# Shaping a nanobody against a DUF5655 domain-containing protein

The target was a DUF5655 domain-containing protein from Spirochaetia, represented by this sequence: MDIQTFFASFPESYKIYLVVNEVIDALGPSVVQITTSQIRYTASHHFAYLWIPGRYQKGRVAPLVLSIPLPYVDATVEWKEVVEVSPKVFMHHKELWTSSDLDHRLVHILRSSYAQ

The starting binder was a nanobody: QVQLVESGGGLVQAGGSLRLSCTASGRTFGKYSFAWFRQAPGKERDRVSAISDDGSRTWYHDSVKGRFTISRDNAKNTVYLQMNSLKPEDTAVYYCAASKSMFFLIDEFVSYWGQGTQVTVSS

Predicted starting complex, target first:
Amino acid sequence: MDIQTFFASFPESYKIYLVVNEVIDALGPSVVQITTSQIRYTASHHFAYLWIPGRYQKGRVAPLVLSIPLPYVDATVEWKEVVEVSPKVFMHHKELWTSSDLDHRLVHILRSSYAQ
Amino acid sequence: QVQLVESGGGLVQAGGSLRLSCTASGRTFGKYSFAWFRQAPGKERDRVSAISDDGSRTWYHDSVKGRFTISRDNAKNTVYLQMNSLKPEDTAVYYCAASKSMFFLIDEFVSYWGQGTQVTVSS
């Protein structure tokens, strides 16, 4: 699947994605995999995921979610939810209503996940 | 630790019905939201239906809406998928999946997967 197909019905989500993708590119090399459900970024491990909540829920939902796995629970960012998805893997979900929601604290956490 | 076991799959003619069951072992069934996924040969695993932990919210993929019904019985630790008006394109391995939030019942965020049950719909 390609990026155009993934965002075909979600133009607001695509605009935010462009900013997030540029930030992720700036972290360093990574491999991108795109499925029907998500965009996954991989370096030494899977360090970031982008997905569209409007594909799975009706009503007013964020255009995009950035999900970041960490070996600990972060308290510095206001997460929508943090879920232990396997032992010592905590998935941190951040709603992105606009590209400005990708702030310096969130970028710091993203860099921390990249460096894991 | 939770184990999920699917049952009720099989061979059925187009227009027929099947009821899938997913039984969970473990102490925390009521804390989980559940989904059914399916994977046809050569295709990605895709979410078919989902149900919240208290059963108050459900979701259906457009391709199955009106034909499939998800339900749960917390006393029996079981999730069901009633599949009516089956079509050949419904042929797939069906997987039960669990996560703490219905919002996060997306493939890589799923906490527990079942082993799958084959559904084959012949024309």

The site lay across several target strands and a neighbouring helix and loops. Its aromatic and nonpolar side chains included Tyr49, Trp51, Tyr56 and Met91, accompanied by polar Gln38, Gln57 and His93 and charged Lys58, Lys80, Glu81 and Glu95.

All structures and binding effects described here were computed and would need to be checked by experiment. Residues are numbered sequentially along each chain, without an antibody numbering scheme. Each step was made on, and compared with, the best design so far, called the template. The first template was the starting nanobody, which could not be placed reliably on the target.

## Ile106 to Leu and Phe109 to Leu

Changing both Ile106 and Phe109 to Leu in the binder's third hypervariable loop, CDR3, reduced predicted binding. Neither design had a dependable binding geometry, so contacts could not explain the difference. The template was kept.

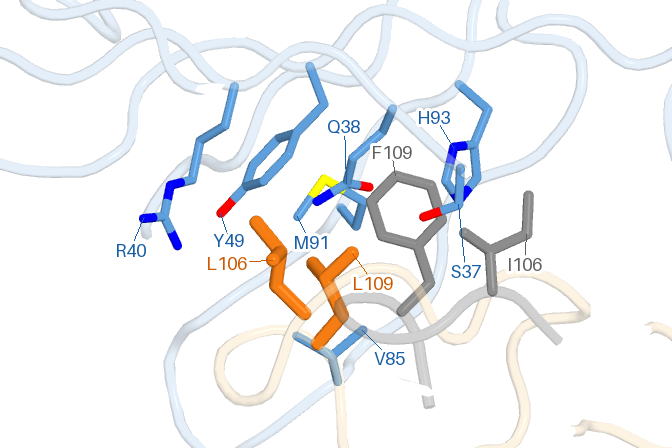
Binder Ile106 to Leu and Phe109 to Leu, with old side chains in gray, new ones in orange, and target residues including Gln38, Tyr49 and Met91 in blue. Dashes in these pictures mark polar contacts in a single prediction; the description keeps to bonds found in a majority of the models.

## Ile106 to Asp and Phe109 to Leu

With binder Ile106 changed to Asp and Phe109 to Leu, predicted affinity again fell. The pair added a charge and removed an aromatic ring, but without a reliable placement neither change could be singled out. Both were discarded.

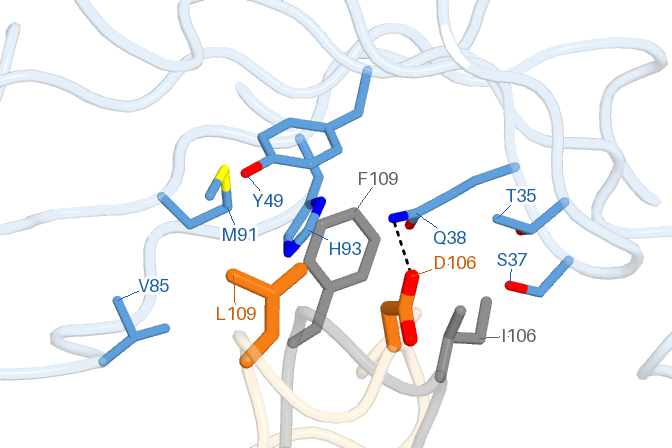
Binder Ile106 to Asp and Phe109 to Leu, with target Ser37, Gln38, Tyr49 and His93.

## Phe103 to Trp and Glu108 to Asn

The CDR3 mutations Phe103 to Trp and Glu108 to Asn improved predicted binding. The nanobody now took up a defined position: its Trp103 lay against target Pro53, Gln57 and Val61, while its Asn108 hydrogen-bonded to target Gln38 and touched Tyr49. The larger ring may have added useful surface, or the neutral amide may have been easier to bury than a carboxylate. Their contributions were not separated, and both entered the template.

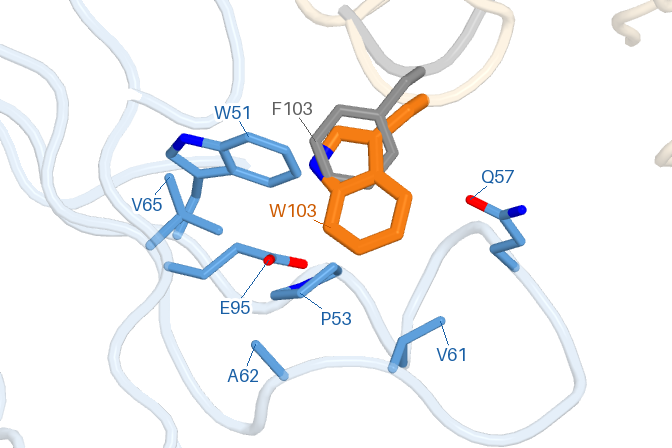
Binder Phe103 to Trp, with target Trp51, Pro53, Gln57 and Val61.

## Phe104 to Tyr

Mutating Phe104 to Tyr in CDR3 left predicted binding essentially unchanged. Tyrosine preserved the ring's contacts with target Trp51, Glu81 and His93 and also reached Lys80. Its hydroxyl formed no hydrogen bond with the target, which may be why it added so little. The template retained Phe104.

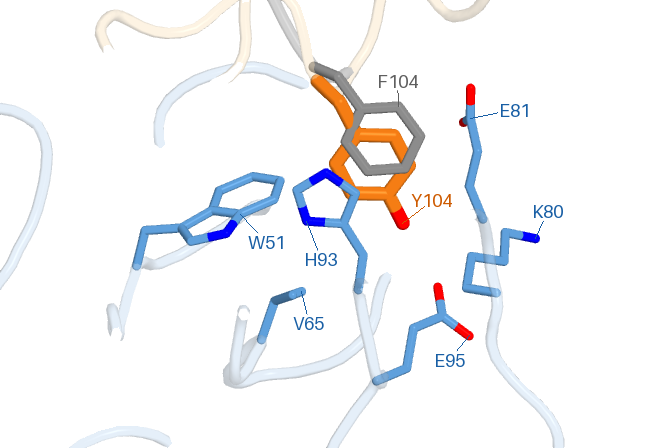
Binder Phe104 to Tyr, with target Trp51, Lys80, Glu81 and His93.

## Phe109 to Tyr

Binder Phe109 to Tyr was predicted to diminish binding sharply. The phenyl ring had nestled among target Tyr49, Trp51, Ser67, Met91 and His93, whereas the mutant could no longer be positioned with confidence. This largely hydrophobic pocket probably lacked the room or a well-placed partner for a hydroxyl, which must shed its water to be buried. The mutation was dropped.

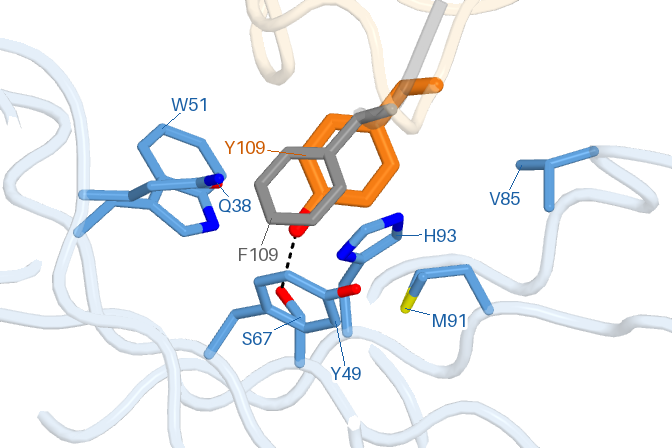
Binder Phe109 to Tyr, with target Tyr49, Trp51, Ser67, Met91 and His93.

## Phe109 to Leu

When binder Phe109 was changed to Leu alone, the modelled interaction became much weaker. The defined binding geometry again disappeared. Leucine is hydrophobic, but smaller and branched, so the pocket around target Tyr49 and Trp51 seemed to need the shape of a flat ring as well as its nonpolar character. Phenylalanine stayed.

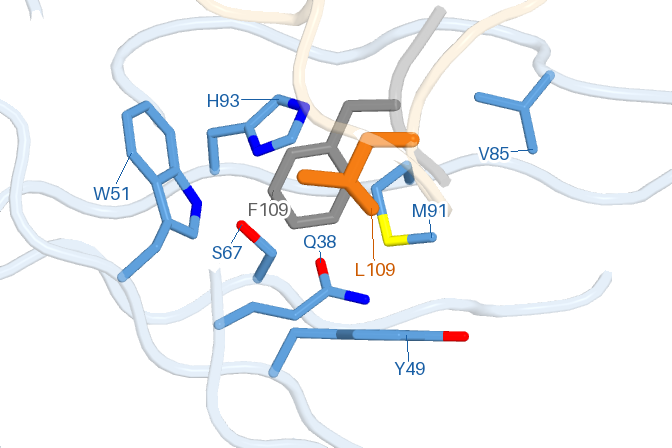
Binder Phe109 to Leu, with target Tyr49, Trp51, Met91 and His93.

## Trp103 to Lys

Binder Trp103 to Lys made little difference to predicted affinity. Lysine maintained contact with target Gln57, gave up Pro53 and Val61, and brought its positive charge near target Lys80. Tolerance of so different a side chain suggested that the indole's packing was dispensable, although the template kept Trp103.

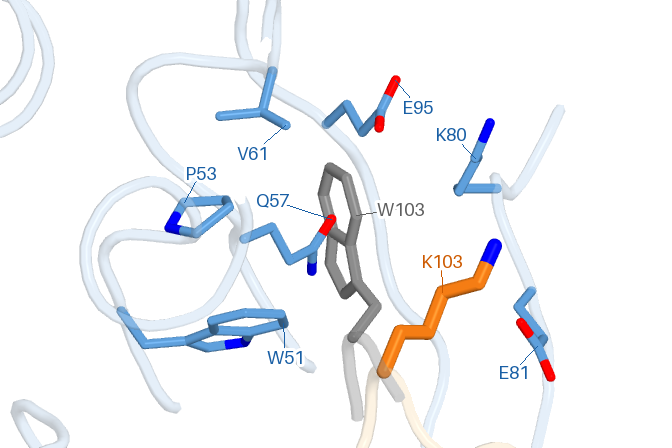
Binder Trp103 to Lys, with target Pro53, Gln57, Val61 and Lys80.

## Asp107 to Arg

On mutation of Asp107 to Arg in CDR3, predicted affinity fell steeply. Aspartate had been linked to target Gln38 by a backbone hydrogen bond, and the mutant had no reliable placement. A backbone bond alone did not explain this sensitivity; arginine's length or reversed charge may have disturbed the fit of the loop. Aspartate was retained.

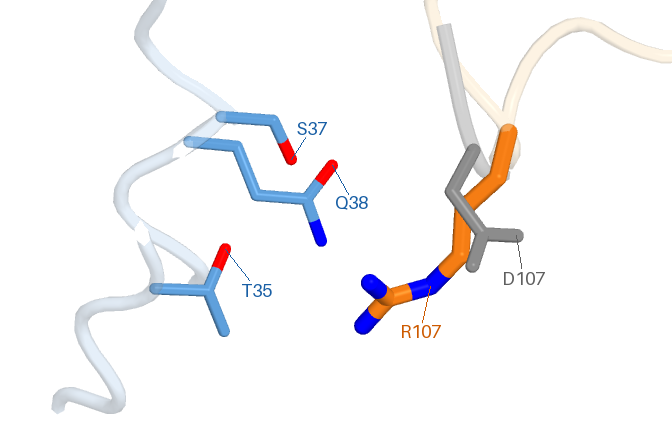
Binder Asp107 to Arg, with target Thr35, Ser37 and Gln38.

## Thr58 to Asp and Trp103 to Arg

Together, Thr58 to Asp in CDR2 and Trp103 to Arg in CDR3 were predicted to boost binding. Binder Thr58 had made no consistent contact, while Asp58 just grazed target Lys58. Binder Arg103 gave up tryptophan's contacts with target Pro53 and Val61 but formed a backbone hydrogen bond to Gln57 and a salt bridge with Glu95, despite lying against the like-charged Lys80.

Better charge complementarity was a plausible explanation, although neither mutation was tested alone. Both were carried forward.

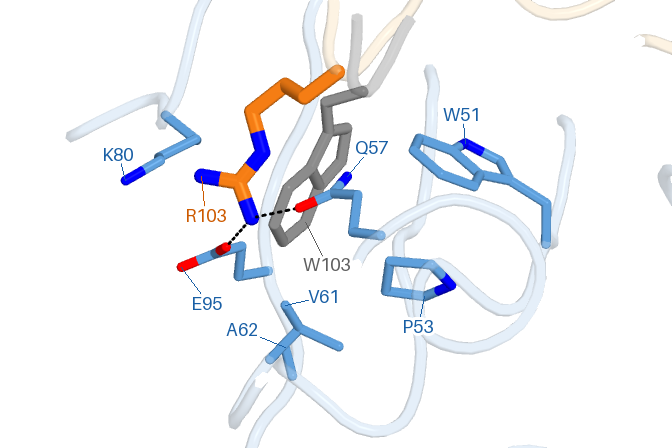
Binder Trp103 to Arg, with target Gln57, Lys80 and Glu95.

## Phe109 to Trp

Changing binder Phe109 to Trp weakened the modelled interaction. The indole met the same pocket residues as the phenyl ring, but binder Asp107 lost its backbone hydrogen bond to target Gln38, and binder Asn108 lost contact with target Tyr49. The pocket apparently admitted a larger ring only by displacing the adjoining loop. Phenylalanine remained in the template.

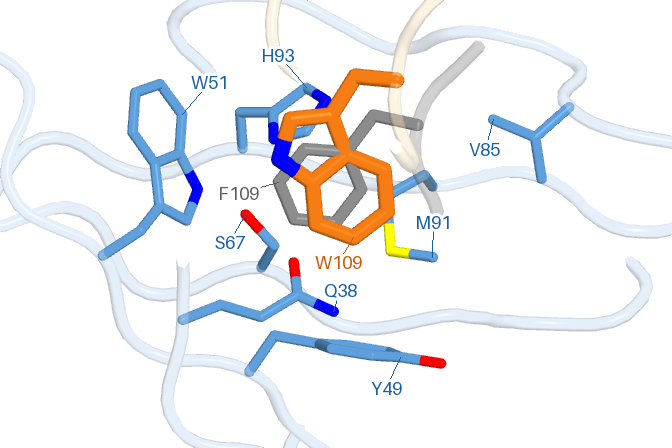
Binder Phe109 to Trp, with target Gln38, Tyr49, Trp51 and His93.

## Phe104 to Ser

Binder Phe104 to Ser greatly improved predicted binding. The ring had rested against target Trp51, Lys80, Glu81 and His93; serine instead hydrogen-bonded to His93. Elsewhere, binder Ile106 gained contact with target Gln38 and binder Ser111 bonded to the backbone of target Val85, while binder Asp107 lost its backbone bond to Gln38.

A small polar residue may have let CDR3 settle in a way that neither phenylalanine nor tyrosine allowed. Touching many target residues had evidently not made the ring the best occupant. Ser104 joined the template.

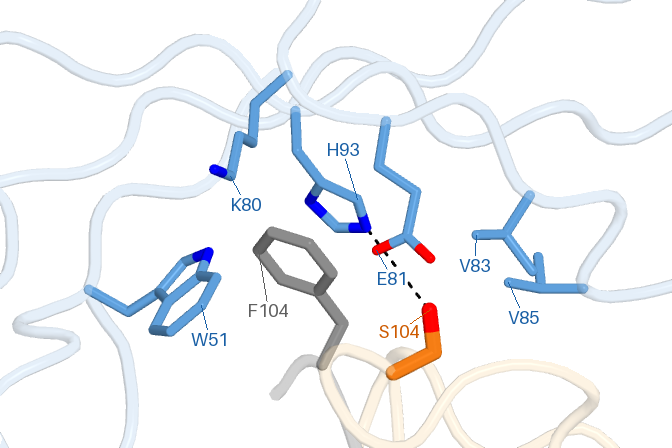
Binder Phe104 to Ser, with target Trp51, Lys80, Glu81 and His93.

## Phe34 to Met and Ser111 to Thr

This step combined Phe34 to Met in CDR1 with Ser111 to Thr in CDR3, and predicted binding was reduced. Binder position 34 had no persistent target contact in either form. Thr111 kept the hydrogen bond to the backbone of target Val85 and added packing there, but the binder's framework Arg47 lost its bond to the backbone of target Tyr56. Either altered packing within the nanobody or the extra methyl group could have shifted the fit. Neither mutation was kept.

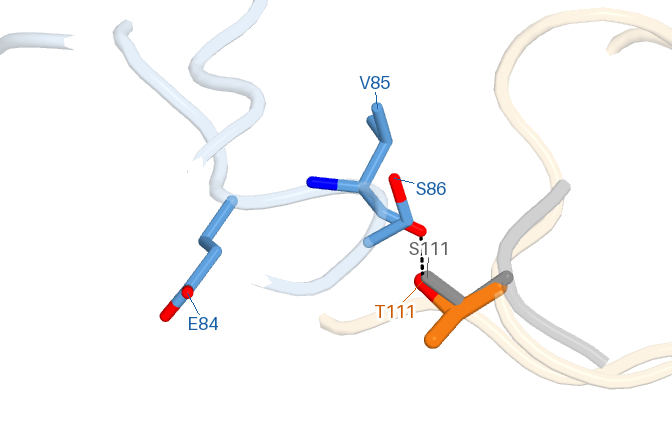
Binder Ser111 to Thr, with target Glu84, Val85 and Ser86.

## Met102 to Phe

With Met102 changed to Phe in CDR3, predicted affinity rose markedly. Neither side chain made sustained contact with the target, so direct packing did not account for the result. Binder Asn108 did gain a backbone hydrogen bond to target Gln38, hinting that phenylalanine supported a favorable loop conformation. The mutant became the template.

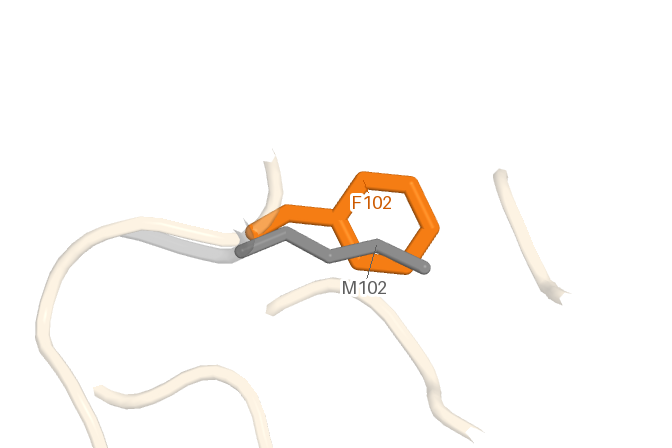
Binder Met102 to Phe, with no target residue near enough to be drawn.

## Arg103 to Asn

Binder Arg103 to Asn left the modelled interaction about as strong as before. The backbone hydrogen bond to target Gln57 survived, while both the salt bridge with Glu95 and the like-charge approach to Lys80 vanished. The lost attraction and relieved repulsion may have roughly cancelled. Arginine was kept.

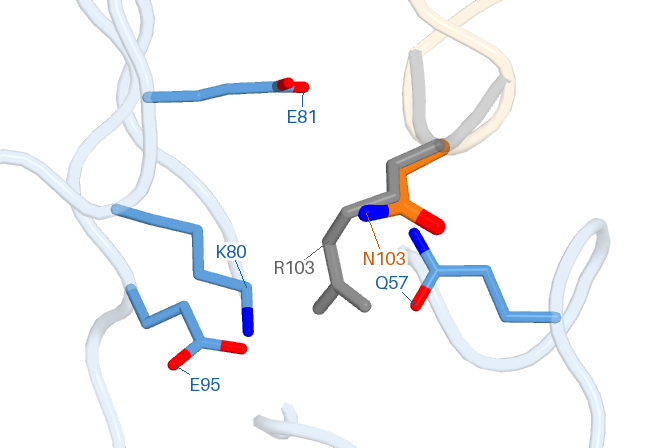
Binder Arg103 to Asn, with target Gln57, Lys80 and Glu95.

## Arg103 to Tyr

After binder Arg103 was mutated to Tyr, predicted binding was again largely unchanged. Tyrosine preserved the backbone bond to target Gln57, replaced the Glu95 salt bridge with a hydrogen bond, and lay against Trp51, Lys80, Glu81 and Glu95. These added contacts brought no clear benefit, consistent with a position that tolerated varied side chains. The template did not change.

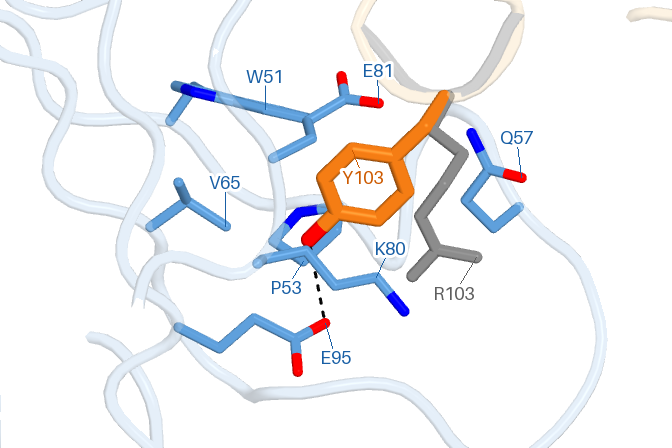
Binder Arg103 to Tyr, with target Trp51, Gln57, Lys80, Glu81 and Glu95.

## Trp59 to Leu and Ile106 to Thr

Pairing Trp59 to Leu in CDR2 with Ile106 to Thr in CDR3 severely reduced predicted binding. Binder Trp59 had covered target Arg55, Tyr56 and Gln57, and binder Ile106 had fitted against target Gln38, Trp51 and Tyr56. The mutant's position on the target was uncertain. Loss of nonpolar surface around target Tyr56 was a likely cause, but the effect could not be divided between the mutations. Both were rejected.

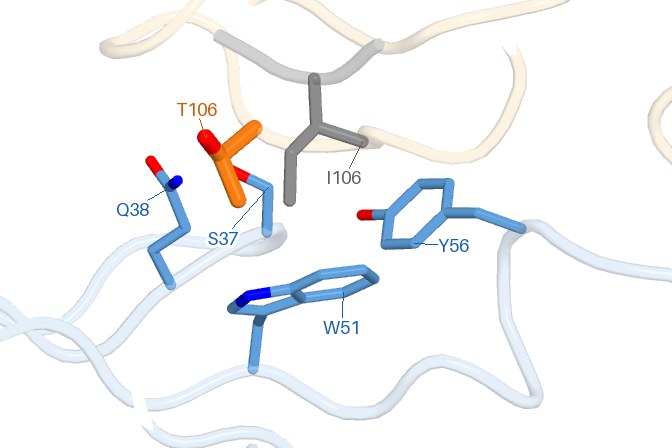
Binder Ile106 to Thr, overlaid on the template's pose, with target Ser37, Gln38, Trp51 and Tyr56.

## Ser101 to Arg

Ser101 to Arg in CDR3 made the modelled interaction far weaker. Serine had hydrogen-bonded to target Glu81 and touched Val83, and no trustworthy arrangement emerged for the mutant. Although arginine can pair with glutamate, it was probably too long for a place where serine already reached that partner. Serine stayed.

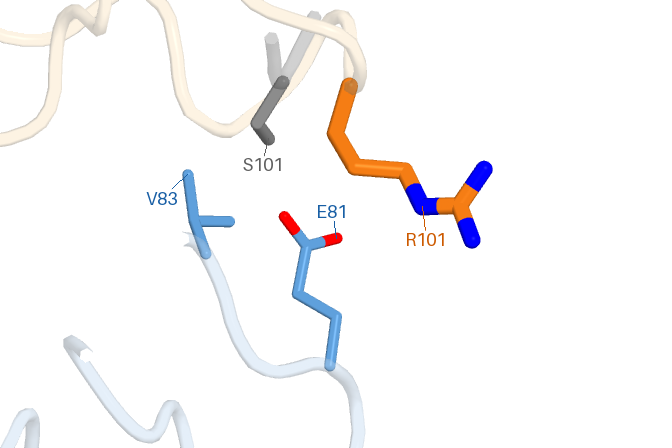
Binder Ser101 to Arg, with target Glu81 and Val83.

## The resulting design

The best design overall had this sequence: QVQLVESGGGLVQAGGSLRLSCTASGRTFGKYSFAWFRQAPGKERDRVSAISDDGSRDWYHDSVKGRFTISRDNAKNTVYLQMNSLKPEDTAVYYCAASKSFRSLIDNFVSYWGQGTQVTVSS

It differed from the start by Thr58 to Asp, Met102 to Phe, Phe103 to Arg, Phe104 to Ser and Glu108 to Asn. Its predicted binding was greatly improved, and its interface was modelled with confidence. Binder Asp58 now formed a salt bridge with target Lys58, and binder Asp107 hydrogen-bonded to target Ser37. The nanobody framework also took part, with Glu44 bonding to target Thr36 and Arg47 to the backbone of target Tyr56.

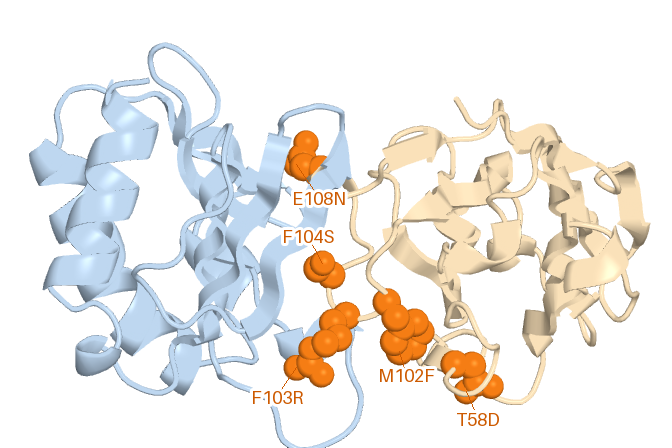
The whole final complex, with the target in pale blue, the binder in pale orange, and side chains that differ from the start as orange spheres.

## What the target wants from a binder

The predictions favored an interface carried mainly by CDR3, with binder Phe109 in the pocket lined by target Tyr49, Trp51, Ser67, Met91 and His93. Hydrophobic Trp59 and Ile106 of the binder, mutated together at a large predicted cost, covered the area around target Tyr56. Small hydrogen-bonding side chains suited binder positions 101 and 104, facing target Glu81 and His93 respectively, and phenylalanine at binder position 102 appeared to help indirectly.

An amide at binder position 108, beside target Gln38, and an acid at position 58, beside target Lys58, also belonged to the favored design, though each arrived with another mutation. Binder position 103 was permissive, with arginine, asparagine and tyrosine giving similar predicted affinity.

The binder changes to avoid, according to the predictions, were leucine, tyrosine or tryptophan at 109, arginine at 101 or 107, an aromatic ring at 104, and the pairing of Met34 with Thr111. Across this site, a side chain's fit appeared to matter more than the extent of its contacts.